The target was a peptidase M48 domain-containing protein from an Acidobacteriota bacterium. Its binding site lay mainly on two neighbouring helical stretches and the loops flanking them, a surface mixing acidic and hydrophobic side chains. The binder was a nanobody, and residues are numbered sequentially along each chain. All structures and binding effects described here were computed, not measured in a laboratory.

Target sequence: MNRKIFPICLPFFLALTAAAAQSAQAPLPDEAQTIQAIADEFAARLEIAAQVSVQVVDQDKRLVSVRRSQERKDLFLLCFDHNFLTALSDEEMRAAIAHEFGHIWIFTHHPFLQTEALANRTAMQLVSQESLEKIYEKVVQFGGKKQELRSD

Starting nanobody: EVQLVESGGGLVQPGGSLRLSCAASGFTFSGLPIAWFRQAPGKEREGVSGIILVNGNTYYADSVKGRFTISSDNAKNTVYLQMNSLRPEDTAVYYCARGWAFGEGLLNPEEMDYWGKGTLVTVSS

The predicted pose of the binder on its target:
Amino acid sequence: MNRKIFPICLPFFLALTAAAAQSAQAPLPDEAQTIQAIADEFAARLEIAAQVSVQVVDQDKRLVSVRRSQERKDLFLLCFDHNFLTALSDEEMRAAIAHEFGHIWIFTHHPFLQTEALANRTAMQLVSQESLEKIYEKVVQFGGKKQELRSD
Amino acid sequence: EVQLVESGGGLVQPGGSLRLSCAASGFTFSGLPIAWFRQAPGKEREGVSGIILVNGNTYYADSVKGRFTISSDNAKNTVYLQMNSLRPEDTAVYYCARGWAFGEGLLNPEEMDYWGKGTLVTVSS
């Protein structure tokens, strides 16, 4: 049966509609709550005042990503591909979240440029270099040779 | 501790060939990129070539495509840069680096967190 009432997460130009639709949807499963708890911990440890809201979606070729909400400049949306998320160990999950918090830190600290190197140096305040190396290897293994972590 | 040690630099005539080596240690030799950069006197460092070891994907600056080949020997934790048809404008200190970015970012020096000390390549008559 067709279930078009609640659209799934879409590309950035449709993100306004997709974000609103995802906000109106039923609460995500315990996976999202677990990620949200870790996100709240990392926000406190990096002294990030912005709010971070977690989304788990059916398909996202970026695997994991973060963006600033267009509706609220003090809100970031942390998005996981469901299949990618279910392939992660607890250590790898924390490393993926920490990596995205590196990008959030850069978004909230002028005049730094968004680079993977700076994001990961920042993430190393939260997790080990080894844990970050494992998530990079997981990304390549999960999606084959063309998959990679999104920098934007 | 991550360490990158370059070797193989030297003096070569135009049209000649040279192979650089980068011996790597202190990290998982897997999903992370390793790249070669070069810096001529008075110039900015520029990306030359890079490789992602686990999948073999390679990247080249336009100025070296068809002349340079990057490769690896994972058993020796070593990355190579084979440089053929060398020109005077290839004269530079060549650096091996490890970074976190894929694609275009692999040749961006701002994406590198560890650098070797460099090896000098001089292309001259």

In the starting model, the binder's CDR3 lay across both helices, while CDR1 and CDR2 met the stretch from target E133 onward. Every substitution was made in the binder, on the best design so far, here called the reference.

The first variant combined A101Y and E111Y in CDR3. Binder A101 had rested on target E116, while binder E111 had touched target T115 and hydrogen-bonded to the backbone of E116 and A117. With these substitutions, predicted binding fell sharply. No reliable complex emerged. Tyrosine could not readily replace a carboxylate accepting hydrogen bonds at the start of a helix, and either new ring may have crowded the site.

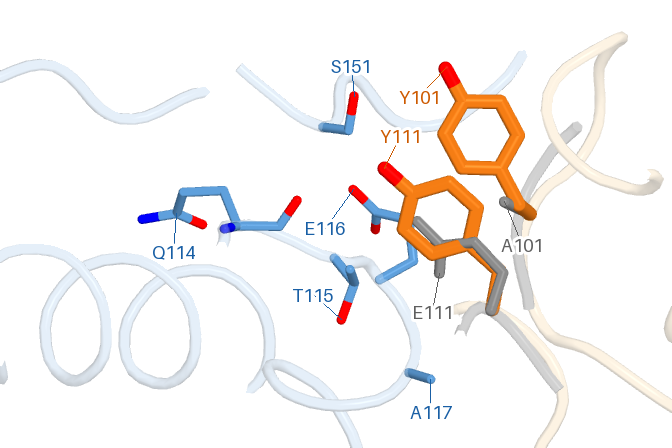
A101Y and E111Y laid onto the earlier pose near target T115, E116 and A117, with old side chains gray, new ones orange and target residues blue. These views use one predicted model apiece and draw its polar contacts as dashes; the description keeps to bonds found in a majority of the models.

T28R in CDR1 was paired with V54Y in CDR2. The threonine had only grazed target E133, and the valine had lain against target V140. The pair improved predicted binding and became the reference. Binder R28 formed a salt bridge with target E137, contacted E133 and K134, and made a backbone hydrogen bond to E133. Binder Y54 covered target V140 and Q141. A long cationic side chain plausibly suited this acidic helix face, although either substitution could have contributed.

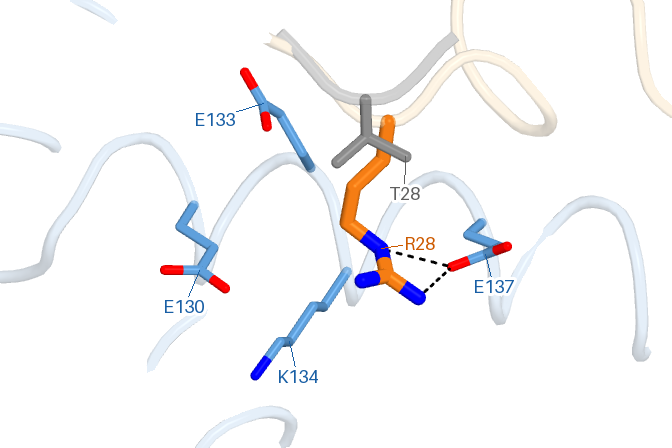
T28R beside target E130, E133, K134 and E137.

R98Y and F102A altered two CDR3 residues: an arginine salt-bridged to target E133, and a phenylalanine seated against target Y136, V140, Q147 and E148. After these substitutions, the expected affinity was far lower. The binder could not be placed with confidence. Losing a charge pair and a broad nonpolar surface together was a likely cause.

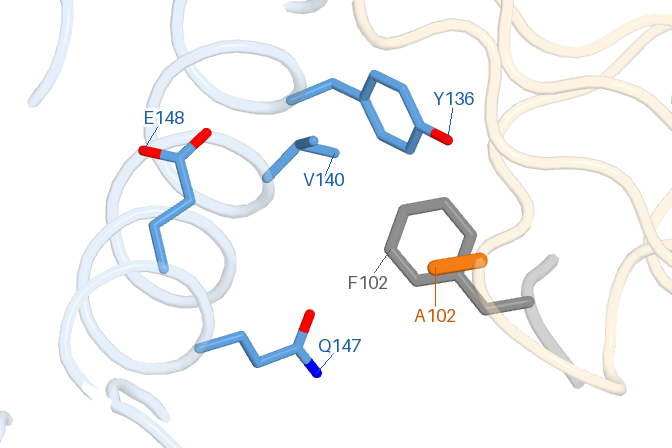
F102A beside target Y136, V140, Q147 and E148.

R28T and Y54S shortened the binder side chains that had reached target E133, K134 and E137, and target V140 and Q141, respectively. Against the target, this variant was predicted to perform on par with the reference, which was retained. T28 made no persistent contact and S54 only brushed target E137 and V140, while binder L32 regained an earlier contact with E133. Neither large side chain therefore seemed essential.

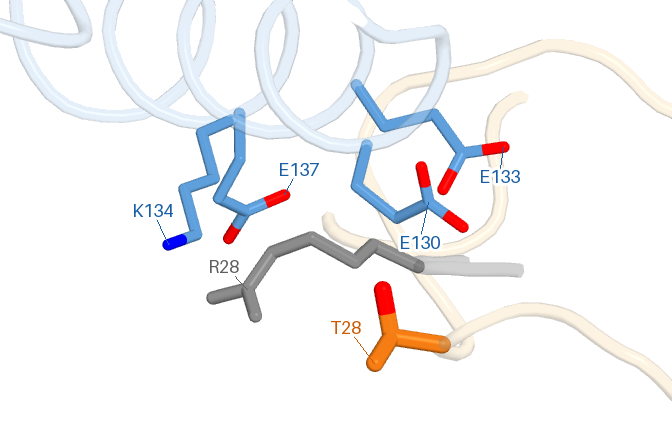
R28T beside target E130, E133, K134 and E137.

R28K exchanged the arginine bridging to target E137 for lysine, and D113Y replaced a CDR3 aspartate with no lasting target contact. The predicted outcome was a wash, leaving the reference unchanged. The pose shifted and K28 lost hold of the target. Binder Y113 met target Q129 and hydrogen-bonded to E133, while binder R98 lost its salt bridge to that glutamate. The new contacts may simply have offset the old.

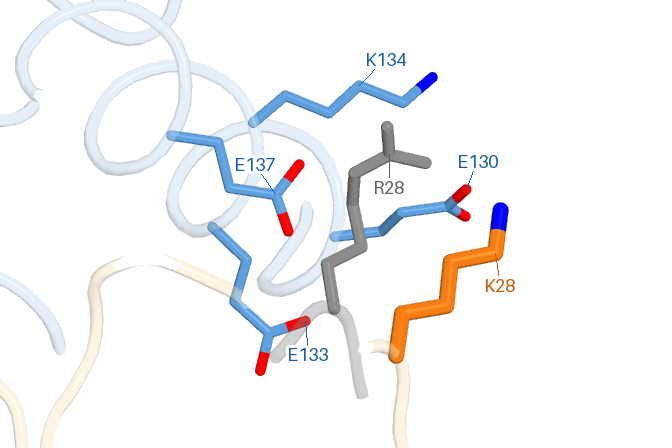
R28K beside target E130, E133, K134 and E137.

N55T changed a CDR2 residue touching target V140. It came with W100T, at a CDR3 tryptophan that had contacted target E116, A117, N120, M124, Q129, L132 and Y136. When both were made, modelled binding dropped steeply. No dependable pose was found. Threonine could hardly span two helices as the indole had, making W100T the likelier cause, though it was not tested alone.

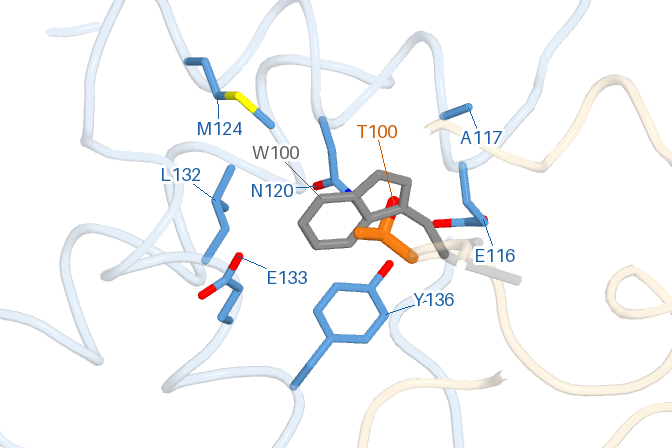
W100T laid onto the earlier pose among target E116, A117, N120, M124, L132 and Y136.

G31R added a side chain in CDR1 where glycine had skimmed target Y136, E137 and V140, and R98H replaced the arginine paired with target E133. The combination weakened predicted binding and was set aside. Binder R31 formed a salt bridge with target E137, but binder R28 lost its own, so one arginine had apparently just displaced another. H98, shorter and mostly uncharged, made no stable contact.

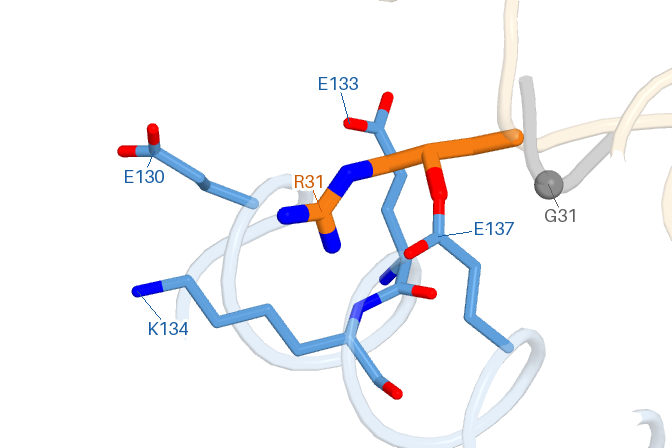
G31R near target E133 and E137, with the old binder laid onto the new pose.

Y59I and Y114E replaced two binder tyrosines, the former without a regular target contact and the latter just reaching target Q129. Afterwards, the computed affinity was about the same, and the reference stood. Neither new residue engaged the target, suggesting that both positions were peripheral in this pose.

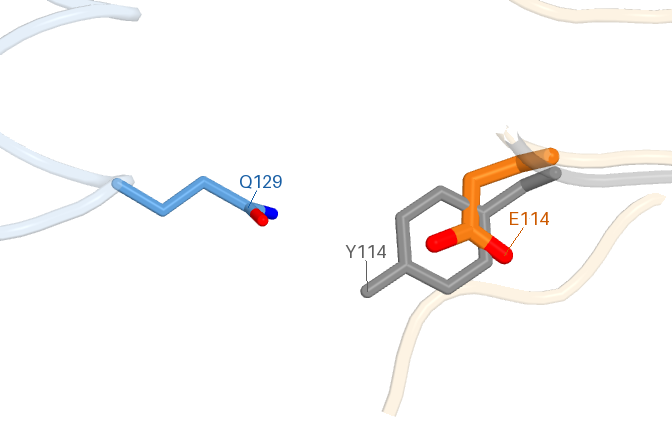
Y114E beside target Q129.

R98T removed the binder's charge opposite target E133, while F102W enlarged the ring lying on target Y136, V140, Q147 and E148. This variant was predicted to perform far worse than the reference. T98 had no sustained contact, and in a shifted pose W102 kept target Y136 but otherwise met V139 and K146. The larger ring may have disturbed the fit, but its effect could not be separated from the loss of the arginine.

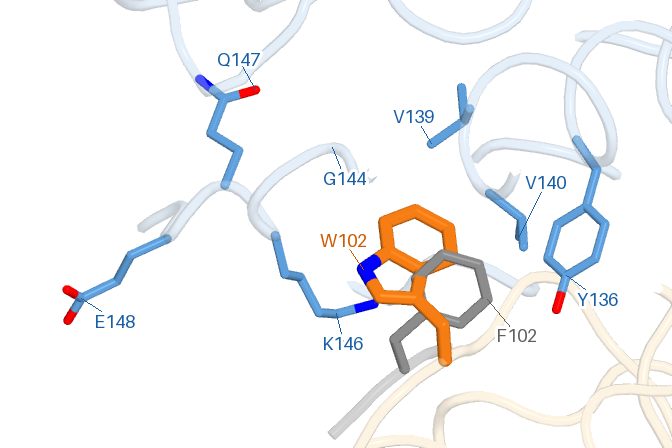
F102W among target Y136, V139, V140, K146 and E148.

Y59E placed an acid at a binder position with no consistent target contact, and R98K put lysine in place of the arginine bridging to target E133. The computed outcome was a heavy loss. No credible complex was obtained. Since position 59 had tolerated isoleucine, lysine may have been unable to match arginine's reach and hydrogen bonding. The added glutamate could also have been repelled by the acidic target surface.

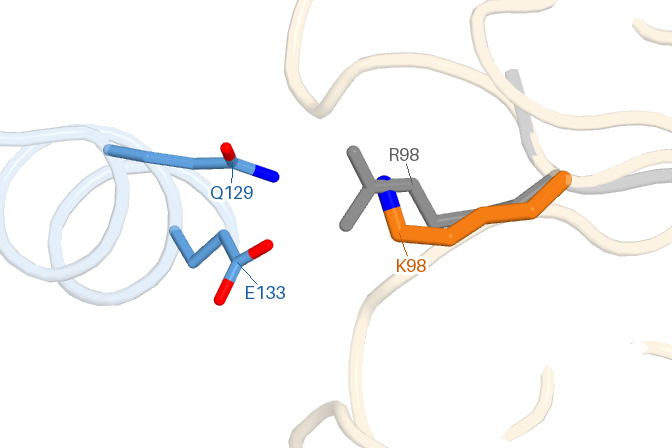
R98K beside target Q129 and E133.

S30R replaced a CDR1 serine hydrogen-bonded to target E137, and Y54V restored the original valine where tyrosine had covered target V140 and Q141. With these changes, predicted binding rose, and the variant became the reference. R30 only grazed target E137, while V54 lay against E137 and V140. Binder L32 and W100 gained contact with target E133, and binder P33 with target Y136, although binder R28 lost several contacts. Added positive charge or better seating of the loops may have helped, but the contacts gave no clear explanation.

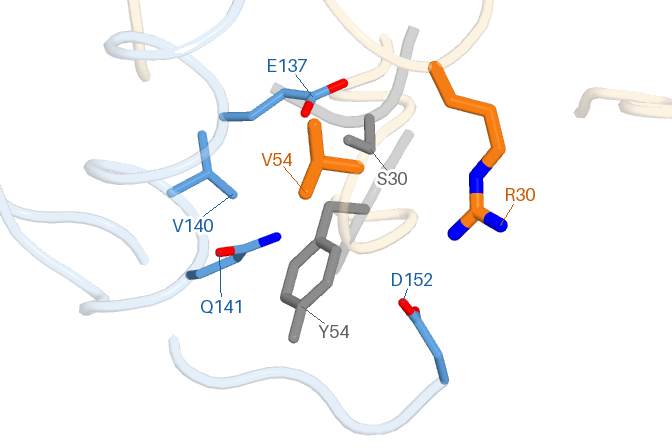
Y54V and S30R near target E137, V140 and Q141.

W100K replaced the tryptophan stretching from target E116 to E133, and E110V changed a CDR3 glutamate lightly touching target L113, T115 and A117. Together they greatly weakened predicted binding. The binder found no convincing placement. Even with target acids nearby, a flexible cation seemed a poor substitute for a broad, flat ring, although E110V may have shared in the loss.

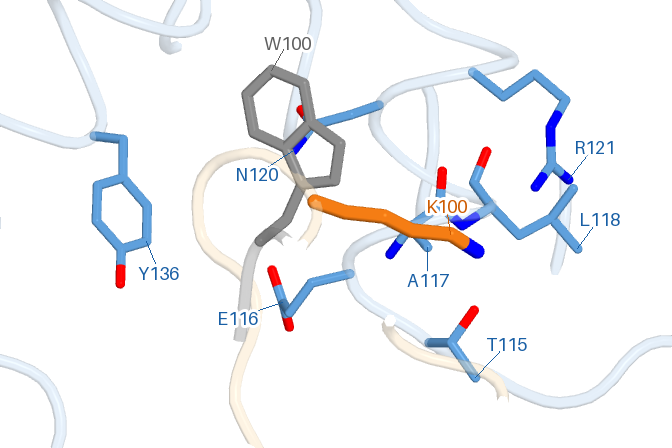
W100K laid onto the earlier pose near target E116, A117, N120 and Y136.

L32V shortened a CDR1 leucine resting on target E133 and Y136. R98L replaced an arginine that, in this reference, only brushed target Q129 and E133. After both, the expected affinity was much lower. The modelled pose was unreliable. Valine may have fallen short of the target, or the arginine may have mattered beyond its direct contacts, perhaps through its charge or by supporting CDR3.

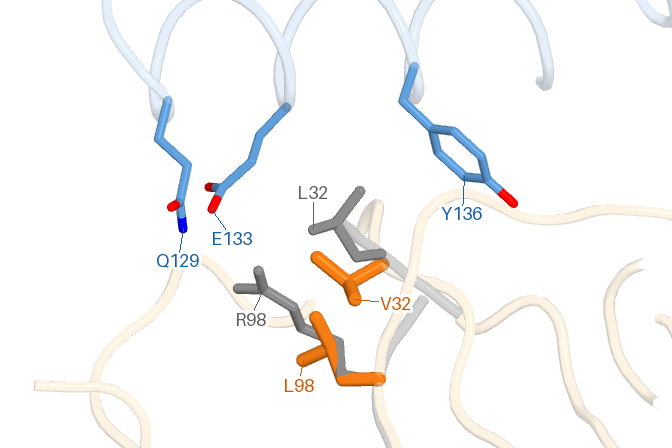
L32V and R98L laid onto the earlier pose near target Q129, E133 and Y136.

R30Y exchanged a binder arginine at the fringe of target E137, and I52L changed the branching of a CDR2 residue touching target V140. The variant was predicted to perform worse than the reference. Neither new side chain held a contact, and binder P33, V54 and N55 each lost one, though binder R28 recovered some. The altered shape at position 52 may have loosened CDR2, and the lost charge may also have counted.

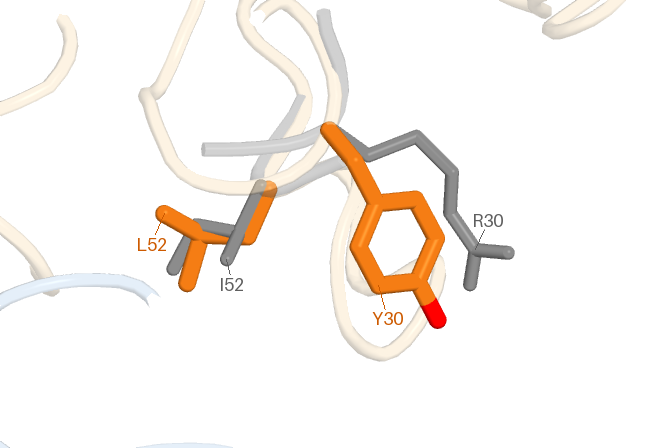
I52L and R30Y, with the old binder laid onto the new pose and no target residue close enough to be drawn.

F29Y added a hydroxyl in CDR1 and G105E an acid in CDR3, both at positions lacking persistent target contact. The predicted outcome was a gain, and this variant became the reference. In a shifted pose, binder Y29 lay along target E130, E133, K134 and E137, while E105 remained unengaged. Binder R30 gained a backbone hydrogen bond to target E137, and binder R98 pressed against target E133. The hydroxyl plausibly made the ring more compatible with this charged face, though E105 could have influenced the loop.

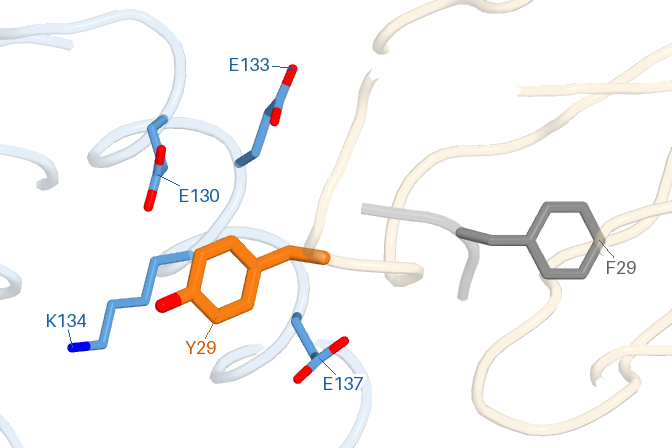
F29Y beside target E130, E133, K134 and E137, with the old binder laid onto the new pose.

Y29F and R30S restored two original CDR1 residues, replacing the tyrosine spread along the target helix and the arginine whose backbone bonded to target E137. With both made, computed binding went down sharply. F29 no longer engaged the target, although S30 hydrogen-bonded to E137. Salt bridges from binder R28 to target E130 and from binder D113 to target R121 disappeared. Because E105 was still present, the advantage of the reference appeared to depend on Y29, R30 or both.

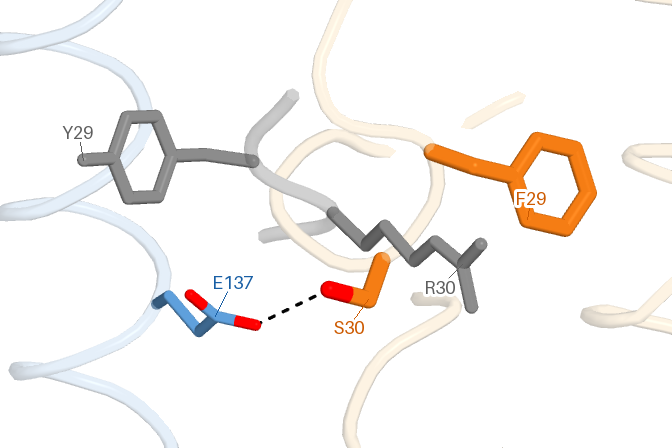
Y29F and R30S near target E137, with the old binder laid onto the new pose.

Y59F removed the hydroxyl of a binder tyrosine that now hydrogen-bonded to target E148, and D113E lengthened the aspartate paired with target R121. The pair weakened predicted binding and was not kept. F59 lost contact, whereas E113 preserved the salt bridge and also touched target A117. Binder Y29 slipped from target E130 and K134. Position 59, tolerant earlier, may have come to matter in the new pose, or the longer acid may have nudged the binder aside.

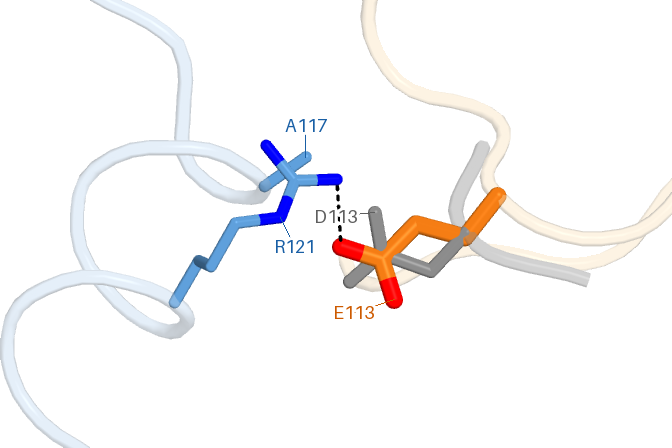
D113E beside target A117 and R121.

The best design overall was thus the one produced by F29Y and G105E. It differed from the start by T28R, F29Y, S30R and G105E, had a confidently modelled interface, and was predicted to bind far better than the starting nanobody.

Final nanobody: EVQLVESGGGLVQPGGSLRLSCAASGFRYRGLPIAWFRQAPGKEREGVSGIILVNGNTYYADSVKGRFTISSDNAKNTVYLQMNSLRPEDTAVYYCARGWAFGEELLNPEEMDYWGKGTLVTVSS

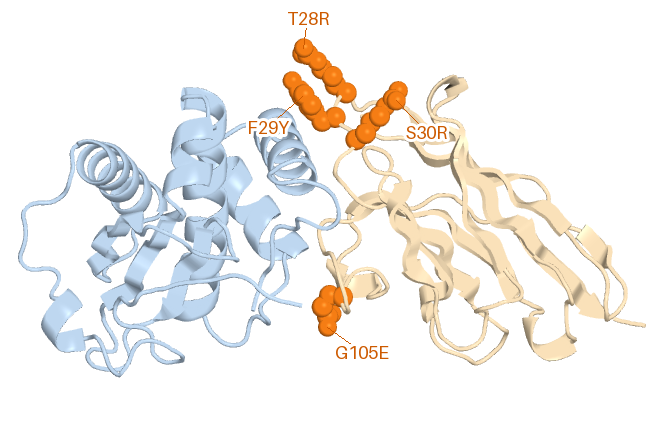
The final complex, with the target pale blue, the binder pale orange and side chains that differ from the start shown as orange spheres.

The predictions favored a binder with an aromatic core in CDR3: tryptophan at position 100 spanning both target helices, and phenylalanine at 102 against target Y136 and V140. They also favored arginine at binder position 98, facing target E133. Every variant replacing it fared worse, even with lysine, although its salt bridge was not always present. On the acidic face from target E130 to E137, the preferred CDR1 carried tyrosine at 29, arginine at 30 and leucine at 32, with arginine at 28 useful for contacts but apparently dispensable.

Around this core, the best model kept binder E111 on the backbone of target E116 and A117, binder D113 opposite target R121, and the hydroxyl of binder Y59 on target E148. Isoleucine at binder position 52 and valine at 54 suited the region around target V140, though 54 accepted varied sizes. The predictions argued against shrinking the core aromatics, putting tyrosines at 101 and 111 together, or trading R98 for another arginine competing for target E137. Since all substitutions were made in pairs, these preferences for individual residues remained inferences.